Substitutions in a nanobody against a Clostridiales transcriptional repressor

The target was a transcriptional repressor from a Clostridiales bacterium.

Target sequence: MAKKLNNTENRKIILEIFQNSNKPLIVEEIVKIMFEKTGKKMILSTIYRNLKNMEDVGILKKTFNEDGSYMYILKGENSCKAEIECEKCHKTVEIQEDTLKEAEKTLEKLGFSLSENIHLKGECKNCKES

Starting nanobody, numbered sequentially rather than by an antibody scheme: QVQLQESGGGLVQAGGSLRLSCAASERTLDDYIIGWFRQAPGREREFLAQIDFSDGLTYYAESVKDRTTISRDNAKNTVYLEMNNLNADDTGIYFCAARWPYSGSGVKGYEYWGQGTQVTVSS

In silico complex, binder last:
């Protein structure tokens, strides 16, 4: 007989499913994989609540499938990549991911989220002062 | 129970546009996906577009996506459908409907339906 899983165990297993998948998954696929792994048949609304919670906290993102059902995929670990290019000499420097964290917090208070790939332009010290 | 009311139908000339509204009463639409369908005489209901009322994520039928826009206004508890470049094949009764996000996306998955509003396209 399959045992009933608690919410923490359910979330860990769901996370593992997405970590082993390179493609978006629909809710029905997640239910099937859960059953194959645990023998537990889960109700769709229960799975959806877990997926919605994981999306709300930024672990997953969702989109619609070709038939209009939801699909989910892991949100990338590095959701924001940034670089700055000098407009005169075109030297490009990658901005460390943590450098923008405080700016992101401020922009969120203003109602904005930074794009996944950020390209800043400016003038480097050598070009500005020469 | 969600009660839905469509408005904005009527007679439109070919090449023109329509803007339909779907207002909800009794309950907010926050937890629902809202879809628009249409039904020409003697045909089955045809999916046009849907929107997740909570976050605005949209999905369109391929046949109409280039000329159709679905949108929502959370404050007014209302969903809108705009369709441009109308022709005679767009004539029919337009329905809005609501479903849970985990329900099926076809007609059978939509639990609550409006009464419909007639759109007639003349040449």
């Amino acid at each position: 007989m399959a045992k009933k899983l608690n919410n923490t165990e359910n979330r860990k297993i769901i996370l593992e499913i997405f970590q082993n998948s390179n493609k978006p998954l629909i809710v029905e696929e997640i239910v099937k994989i859960m059953f194959e792994k645990t023998g537990k048949k889960m109700i769709l609304s229960t799975i959806y609540r877990n997926l919605k919670n994981m999306e709300d906290v930024g672990i997953l993102k969702k989109t619609f499938n070709e038939d209009g059902s939801y699909m989910y995929i892991l949100k990338g670990e590095n959701s924001c990549k940034a670089e700055i290019e000098c407009e005169k000499c075109h030297k490009t420097v990658e901005i460390q991911e943590d450098t923008l964290k405080e700016a992101e917090k401020t922009l969120e208070k203003l109602g904005f989220s930074l794009s996944e790939n950020i390209h800043l332009k400016g003038e480097c010290k050598n070009c500005k002062e020469s | 129970q969600v009660q839905l009311q469509e408005s904005g139908g009527g007679l439109v000339q070919a090449g023109g546009s329509l803007r339909l509204s779907c207002a909800a009463s009794e309950r907010t639409l926050d937890d629902y996906i809202i879809g628009w369908f249409r039904q020409a005489p003697g045909r089955e209901r045809e999916f046009l577009a849907q929107i997740d009322f909570s976050d605005g994520l949209t999905y369109y039928a391929e046949s109409v996506k280039d000329r159709t826009t679905i949108s929502r206004d959370n404050a007014k508890n209302t969903v809108y459908l705009e369709m441009n470049n109308l022709n005679a094949d767009d004539t029919g009764i337009y329905f809005c409907a609501a479903r849970w996000p985990y329900s099926g996306s076809g007609v059978k998955g939509y639990e609550y339906w409006g009464q419909g509003t007639q759109v007639t396209v003349s040449s």

Every structure and effect described here came from computer prediction, and none was confirmed by experiment.

In silico, the first step, Q50->H, D55->Q and Y59->W in the binder's CDR2, lowered affinity for the target. Q50 and Y59 had rested on target F64 and hydrogen-bonded to the target backbone at G68 and E66, respectively, while D55 had formed a salt bridge with target K62. The variant could not be placed reliably, so the cause was unclear, and the starting sequence remained the working design.

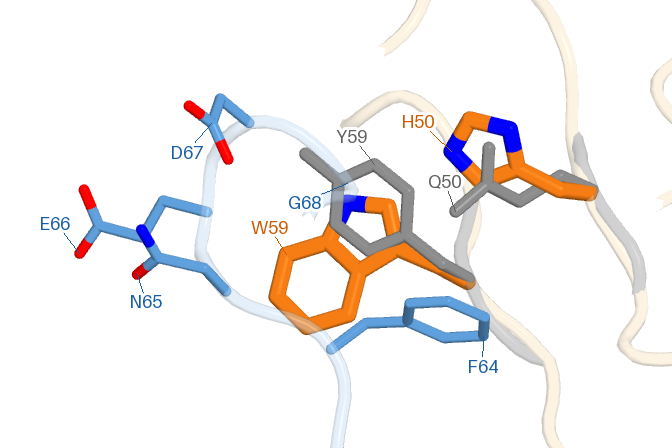
Y59->W and Q50->H are overlaid on the earlier pose beside target F64 to G68, with old side chains gray, new ones orange and target residues blue. Here and below, any dashes link polar atoms that lie close in one sampled model; the text counts only contacts that most of the models share.

The variant with Q50->R and Y59->P was predicted to bind far more weakly than the working design and was dropped. Its position on the target was uncertain. Arginine is longer than glutamine and charged, and proline lacks tyrosine's reach and constrains the backbone, so either might have spoiled the fit around target F64.

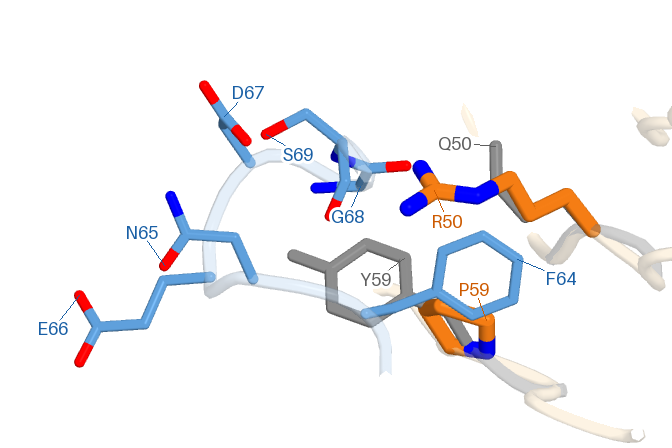
Y59->P and Q50->R are overlaid on the earlier pose near target F64 to S69.

The next step paired D52->N with L57->I in CDR2. Modelled affinity was lowered, and neither was kept. D52 had made a salt bridge to target K62 and a hydrogen bond to target Y70, while L57 had lain across target K62, T63, F64 and Y70. No dependable pose emerged, but the lost charge and isoleucine's branching near the backbone were both plausible causes.

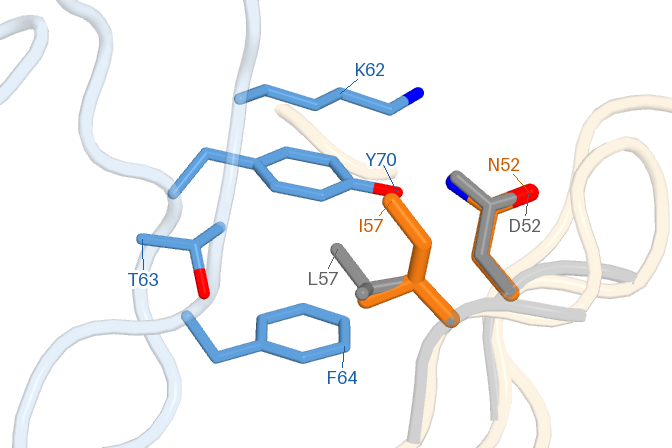
L57->I and D52->N are overlaid on the earlier pose by target K62, T63, F64 and Y70.

The computed consequence of P101->A, Y102->I and S105->D in CDR3 was preserved binding, and the working design stood. A101 traded packing on target Y48 and Y70 for a backbone hydrogen bond to Y48, and I102 still met target Y48 but not S45. D105 lost serine's bond to the backbone of target D67, which binder V107 took up, perhaps in compensation.

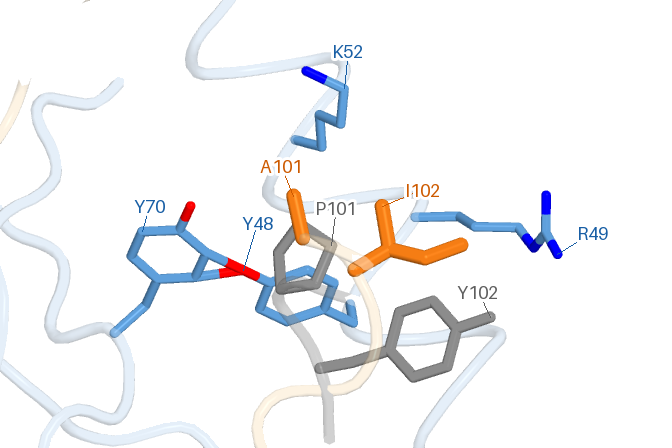
Y102->I and P101->A are shown with target Y48, R49, K52 and Y70.

The binder was next modified through P101->V and Y102->G, and its predicted affinity held steady. V101 kept target Y70 but left Y48. Glycine gave up tyrosine's packing and only grazed target L44, while binder W100 settled against target S45. The pair was not adopted, but it suggested that the ring at 102 was dispensable here.

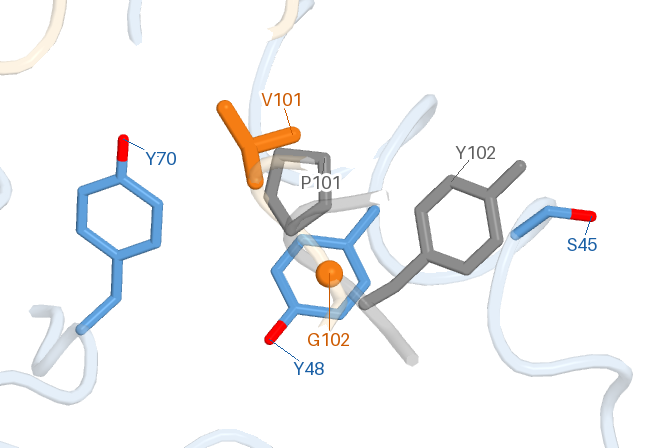
P101->V and Y102->G appear beside target S45, Y48 and Y70.

Modelling suggested that, upon Y59->F, the binder gained affinity, and F59 entered the working design. The ring still lay against target F64, E66, D67 and G68, but without the hydroxyl it made no bond to the E66 backbone. That bond was apparently not worth much, perhaps because a hydroxyl must give up water to form it.

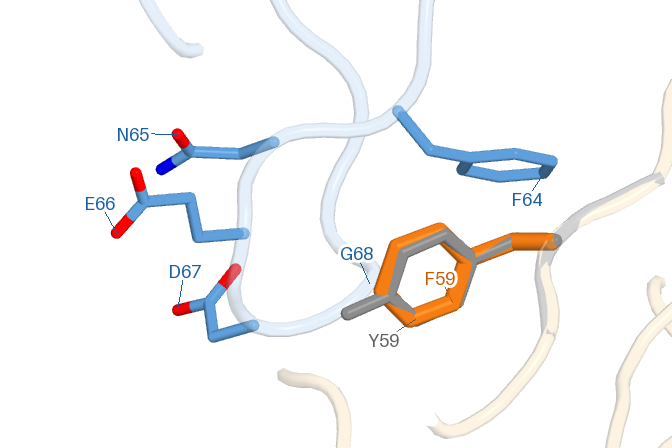
Y59->F is shown against target F64 to G68.

In silico, D55->W with S105->H lowered affinity sharply, and both were discarded. D55 had paired with target K62, and S105 had bonded to the backbone of target D67. With no trustworthy structure for the variant, the missing charge and the added bulk could only be suspected.

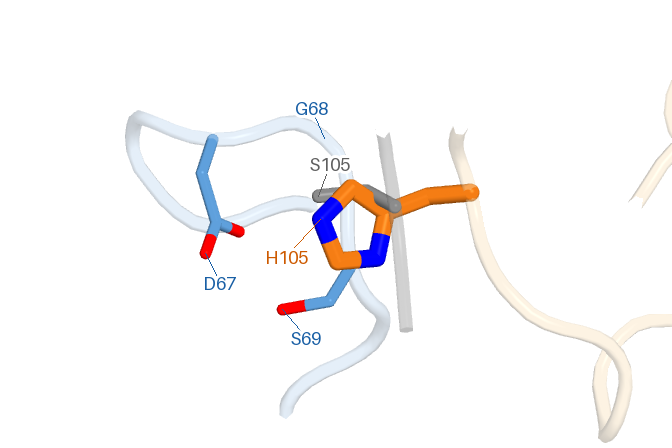
S105->H appears near target D67, G68 and S69.

The Y102->E variant was expected to bind more weakly than the working design and was set aside. Glutamate still leaned on Y48 in the target helix but no longer on S45, and binder D52 lost its packing against target Y70. In this background, the lost packing may have gone uncompensated.

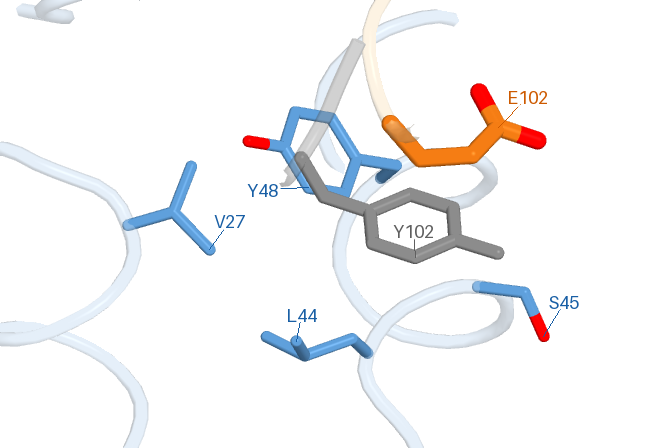
Y102->E is shown with target V27, L44, S45 and Y48.

Then came F59->H, R99->Y and S105->I. Predicted affinity was neither raised nor lowered, so the working design stayed. H59 packed on target F64 and E66 and bonded to the E66 backbone, whereas positions 99 and 105 lost their bonds to the target backbone at G68 and D67. The binder shifted, its Y102 leaving target S45 and reaching Y70, which may have offset some of the losses.

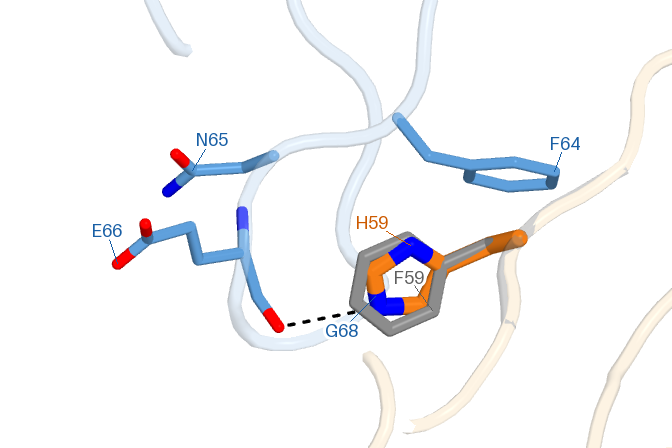
F59->H is drawn beside target F64, N65, E66 and G68.

The modelled consequence of F59->Q, P101->V and K108->R was strengthened binding, and all three were carried forward. Q59 kept contact with target F64 and bonded to the backbone of target N65, a role that suits an amide. V101 only brushed target Y48 and Y70, and position 108 made no lasting contact before or after. Binder V107 gained a backbone bond to target D67 as binder S105 lost its own. No single substitution could be credited.

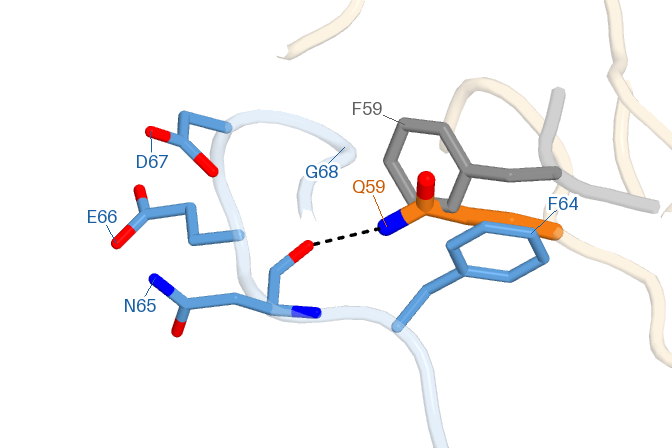
F59->Q is shown alongside target F64 to G68.

The binder was then altered through Y102->P and V107->P, and its computed affinity fell, so neither was retained. P102 still touched target Y48, but P107 merely rested against target D67, where valine had bonded backbone to backbone. Proline has no amide hydrogen to donate, which may explain the loss, although either proline could also have distorted CDR3.

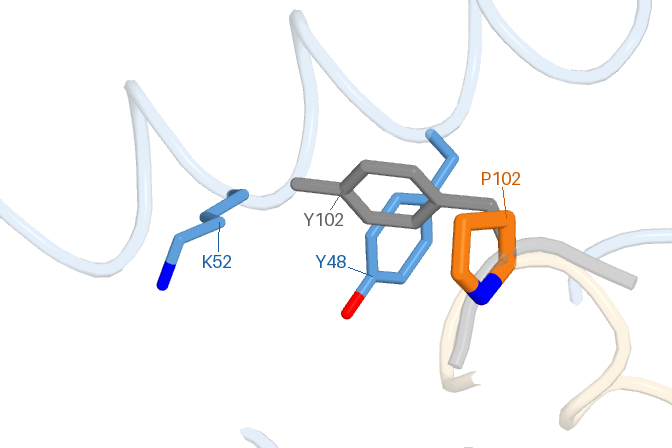
Y102->P appears with target Y48 and K52.

Modelling suggested that, upon L57->P and V101->I, the binder lost a great deal of affinity, and the pair was rejected. L57 had covered K62, T63 and F64 on the target strand, whereas V101 had hardly reached the target. The proline was therefore the likelier culprit, though no reliable pose was available to check this.

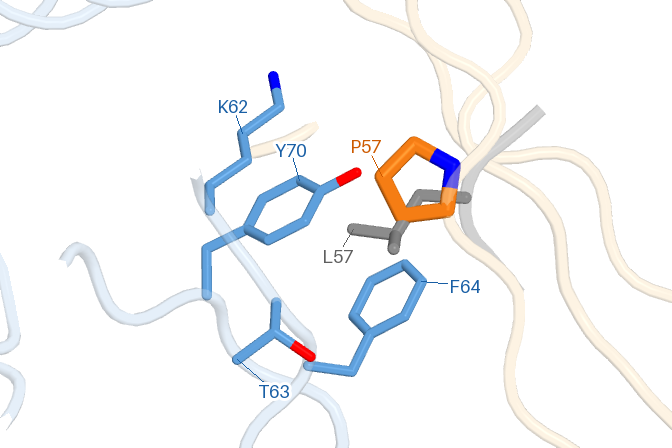
L57->P is drawn with target K62, T63, F64 and Y70.

In silico, D55->S, Q59->Y and S105->D reduced affinity greatly and were not kept. S55 lost the salt bridge to target K62. Y59 still packed on target F64 but bonded to the backbone of E66 instead of N65, and position 105 lost its faint contacts. Removing the acid at 55 should have eased repulsion from target E55, so the result hinted that the bridge mattered more.

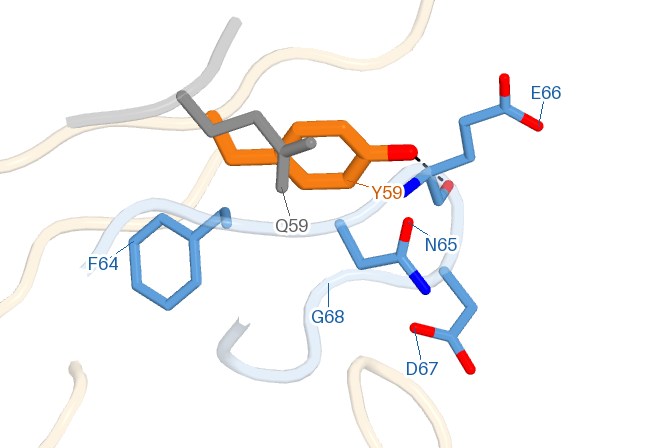
Q59->Y is shown next to target F64 to G68.

The variant with S54->D and Y102->E was predicted to bind more strongly and became the working design. S54 had made no stable contact, but D54 formed a salt bridge with K52 on the target helix. E102 lay against target Y48, as tyrosine had. Since Y102->E alone had been unfavorable, the new bridge probably drove the gain, although the background had changed too.

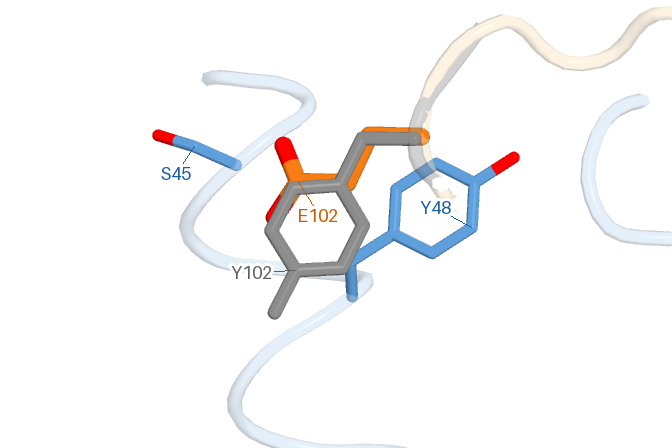
Y102->E appears beside target S45 and Y48.

Another step combined F53->W with S105->D. Expected affinity was about the same, and the working design was unchanged. Neither aromatic residue at 53 engaged the target steadily, and position 105 went from skimming target G68 and S69 to skimming D67. Binder D54 lost its bridge to target K52, so the contacts did not explain the even result.

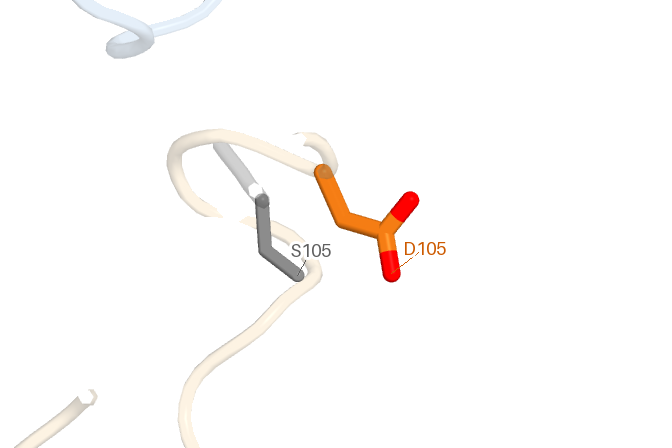
S105->D is shown with no target residue close enough to draw.

The predicted consequence of Q50->P, S105->L and G106->A was greatly weakened binding, and all were dropped. P50 still met target F64 but lost the bond to the G68 backbone, L105 made no lasting contact, and A106 pressed on target D67. Binder D54 and Q59 also lost their polar links to target K52 and N65, suggesting a disturbance across CDR2.

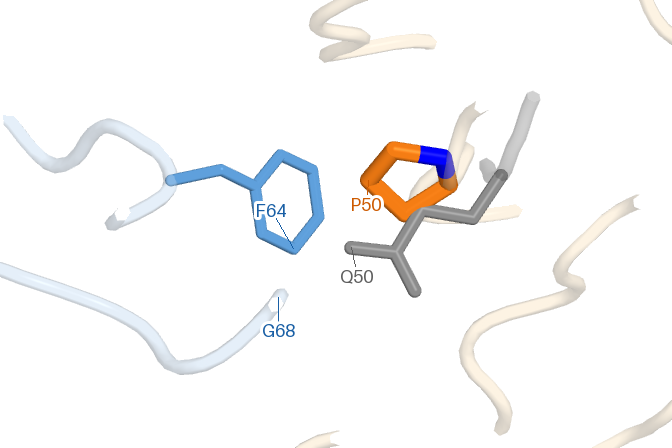
Q50->P is drawn with target F64 and G68.

The binder was modified through S103->N and S105->D, and its modelled affinity rose, so both were kept. Position 103 had no steady target contact before or after, and D105 only grazed target D67, much as serine had grazed G68 and S69. The contacts did not account for the gain.

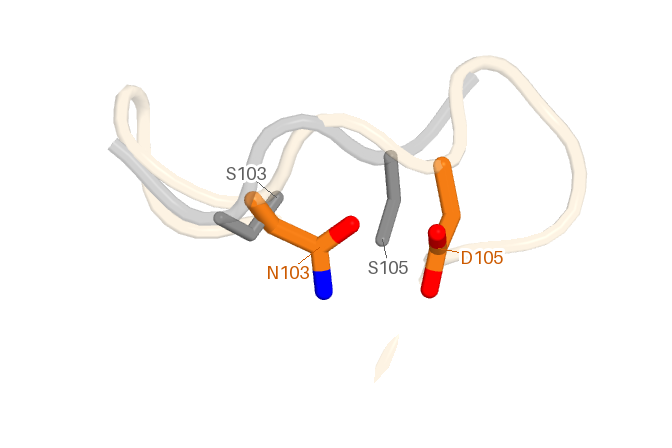
S105->D and S103->N are shown with no target residue near enough to draw.

That variant was the best overall, predicted to bind far better than the start. It carried S54->D, Y59->Q, P101->V, Y102->E, S103->N, S105->D and K108->R.

Final sequence: QVQLQESGGGLVQAGGSLRLSCAASERTLDDYIIGWFRQAPGREREFLAQIDFDDGLTQYAESVKDRTTISRDNAKNTVYLEMNNLNADDTGIYFCAARWVENGDGVRGYEYWGQGTQVTVSS

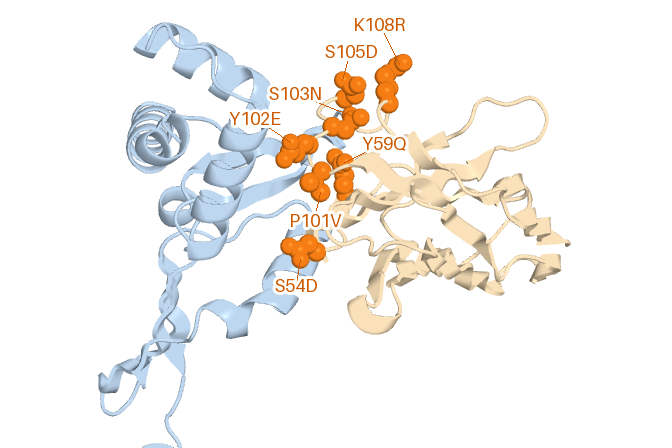
The final complex is shown with the target pale blue, the binder pale orange and side chains that differ from the start as orange spheres.

The predictions favored a binder that held the target's strands mainly through CDR2. Hydrophobic I33 and L57 covered target F64, and glutamines at 50 and 59 flanked it while bonding to the target backbone at G68 and N65. At 59, phenylalanine also did better than tyrosine. Acids suited the target's lysines, with binder D52 and D55 facing K62 and binder D54 facing K52.

In CDR3, the favored design reached the target backbone through R99 and V107 and met the target helix through E102, while positions 101, 102 and 105 tolerated varied side chains in some combinations. The predictions argued against removing the acids at 52 and 55, replacing Q50, or placing proline at 50, 57, 59 or 107, though each of those warnings rested on steps with several substitutions at once.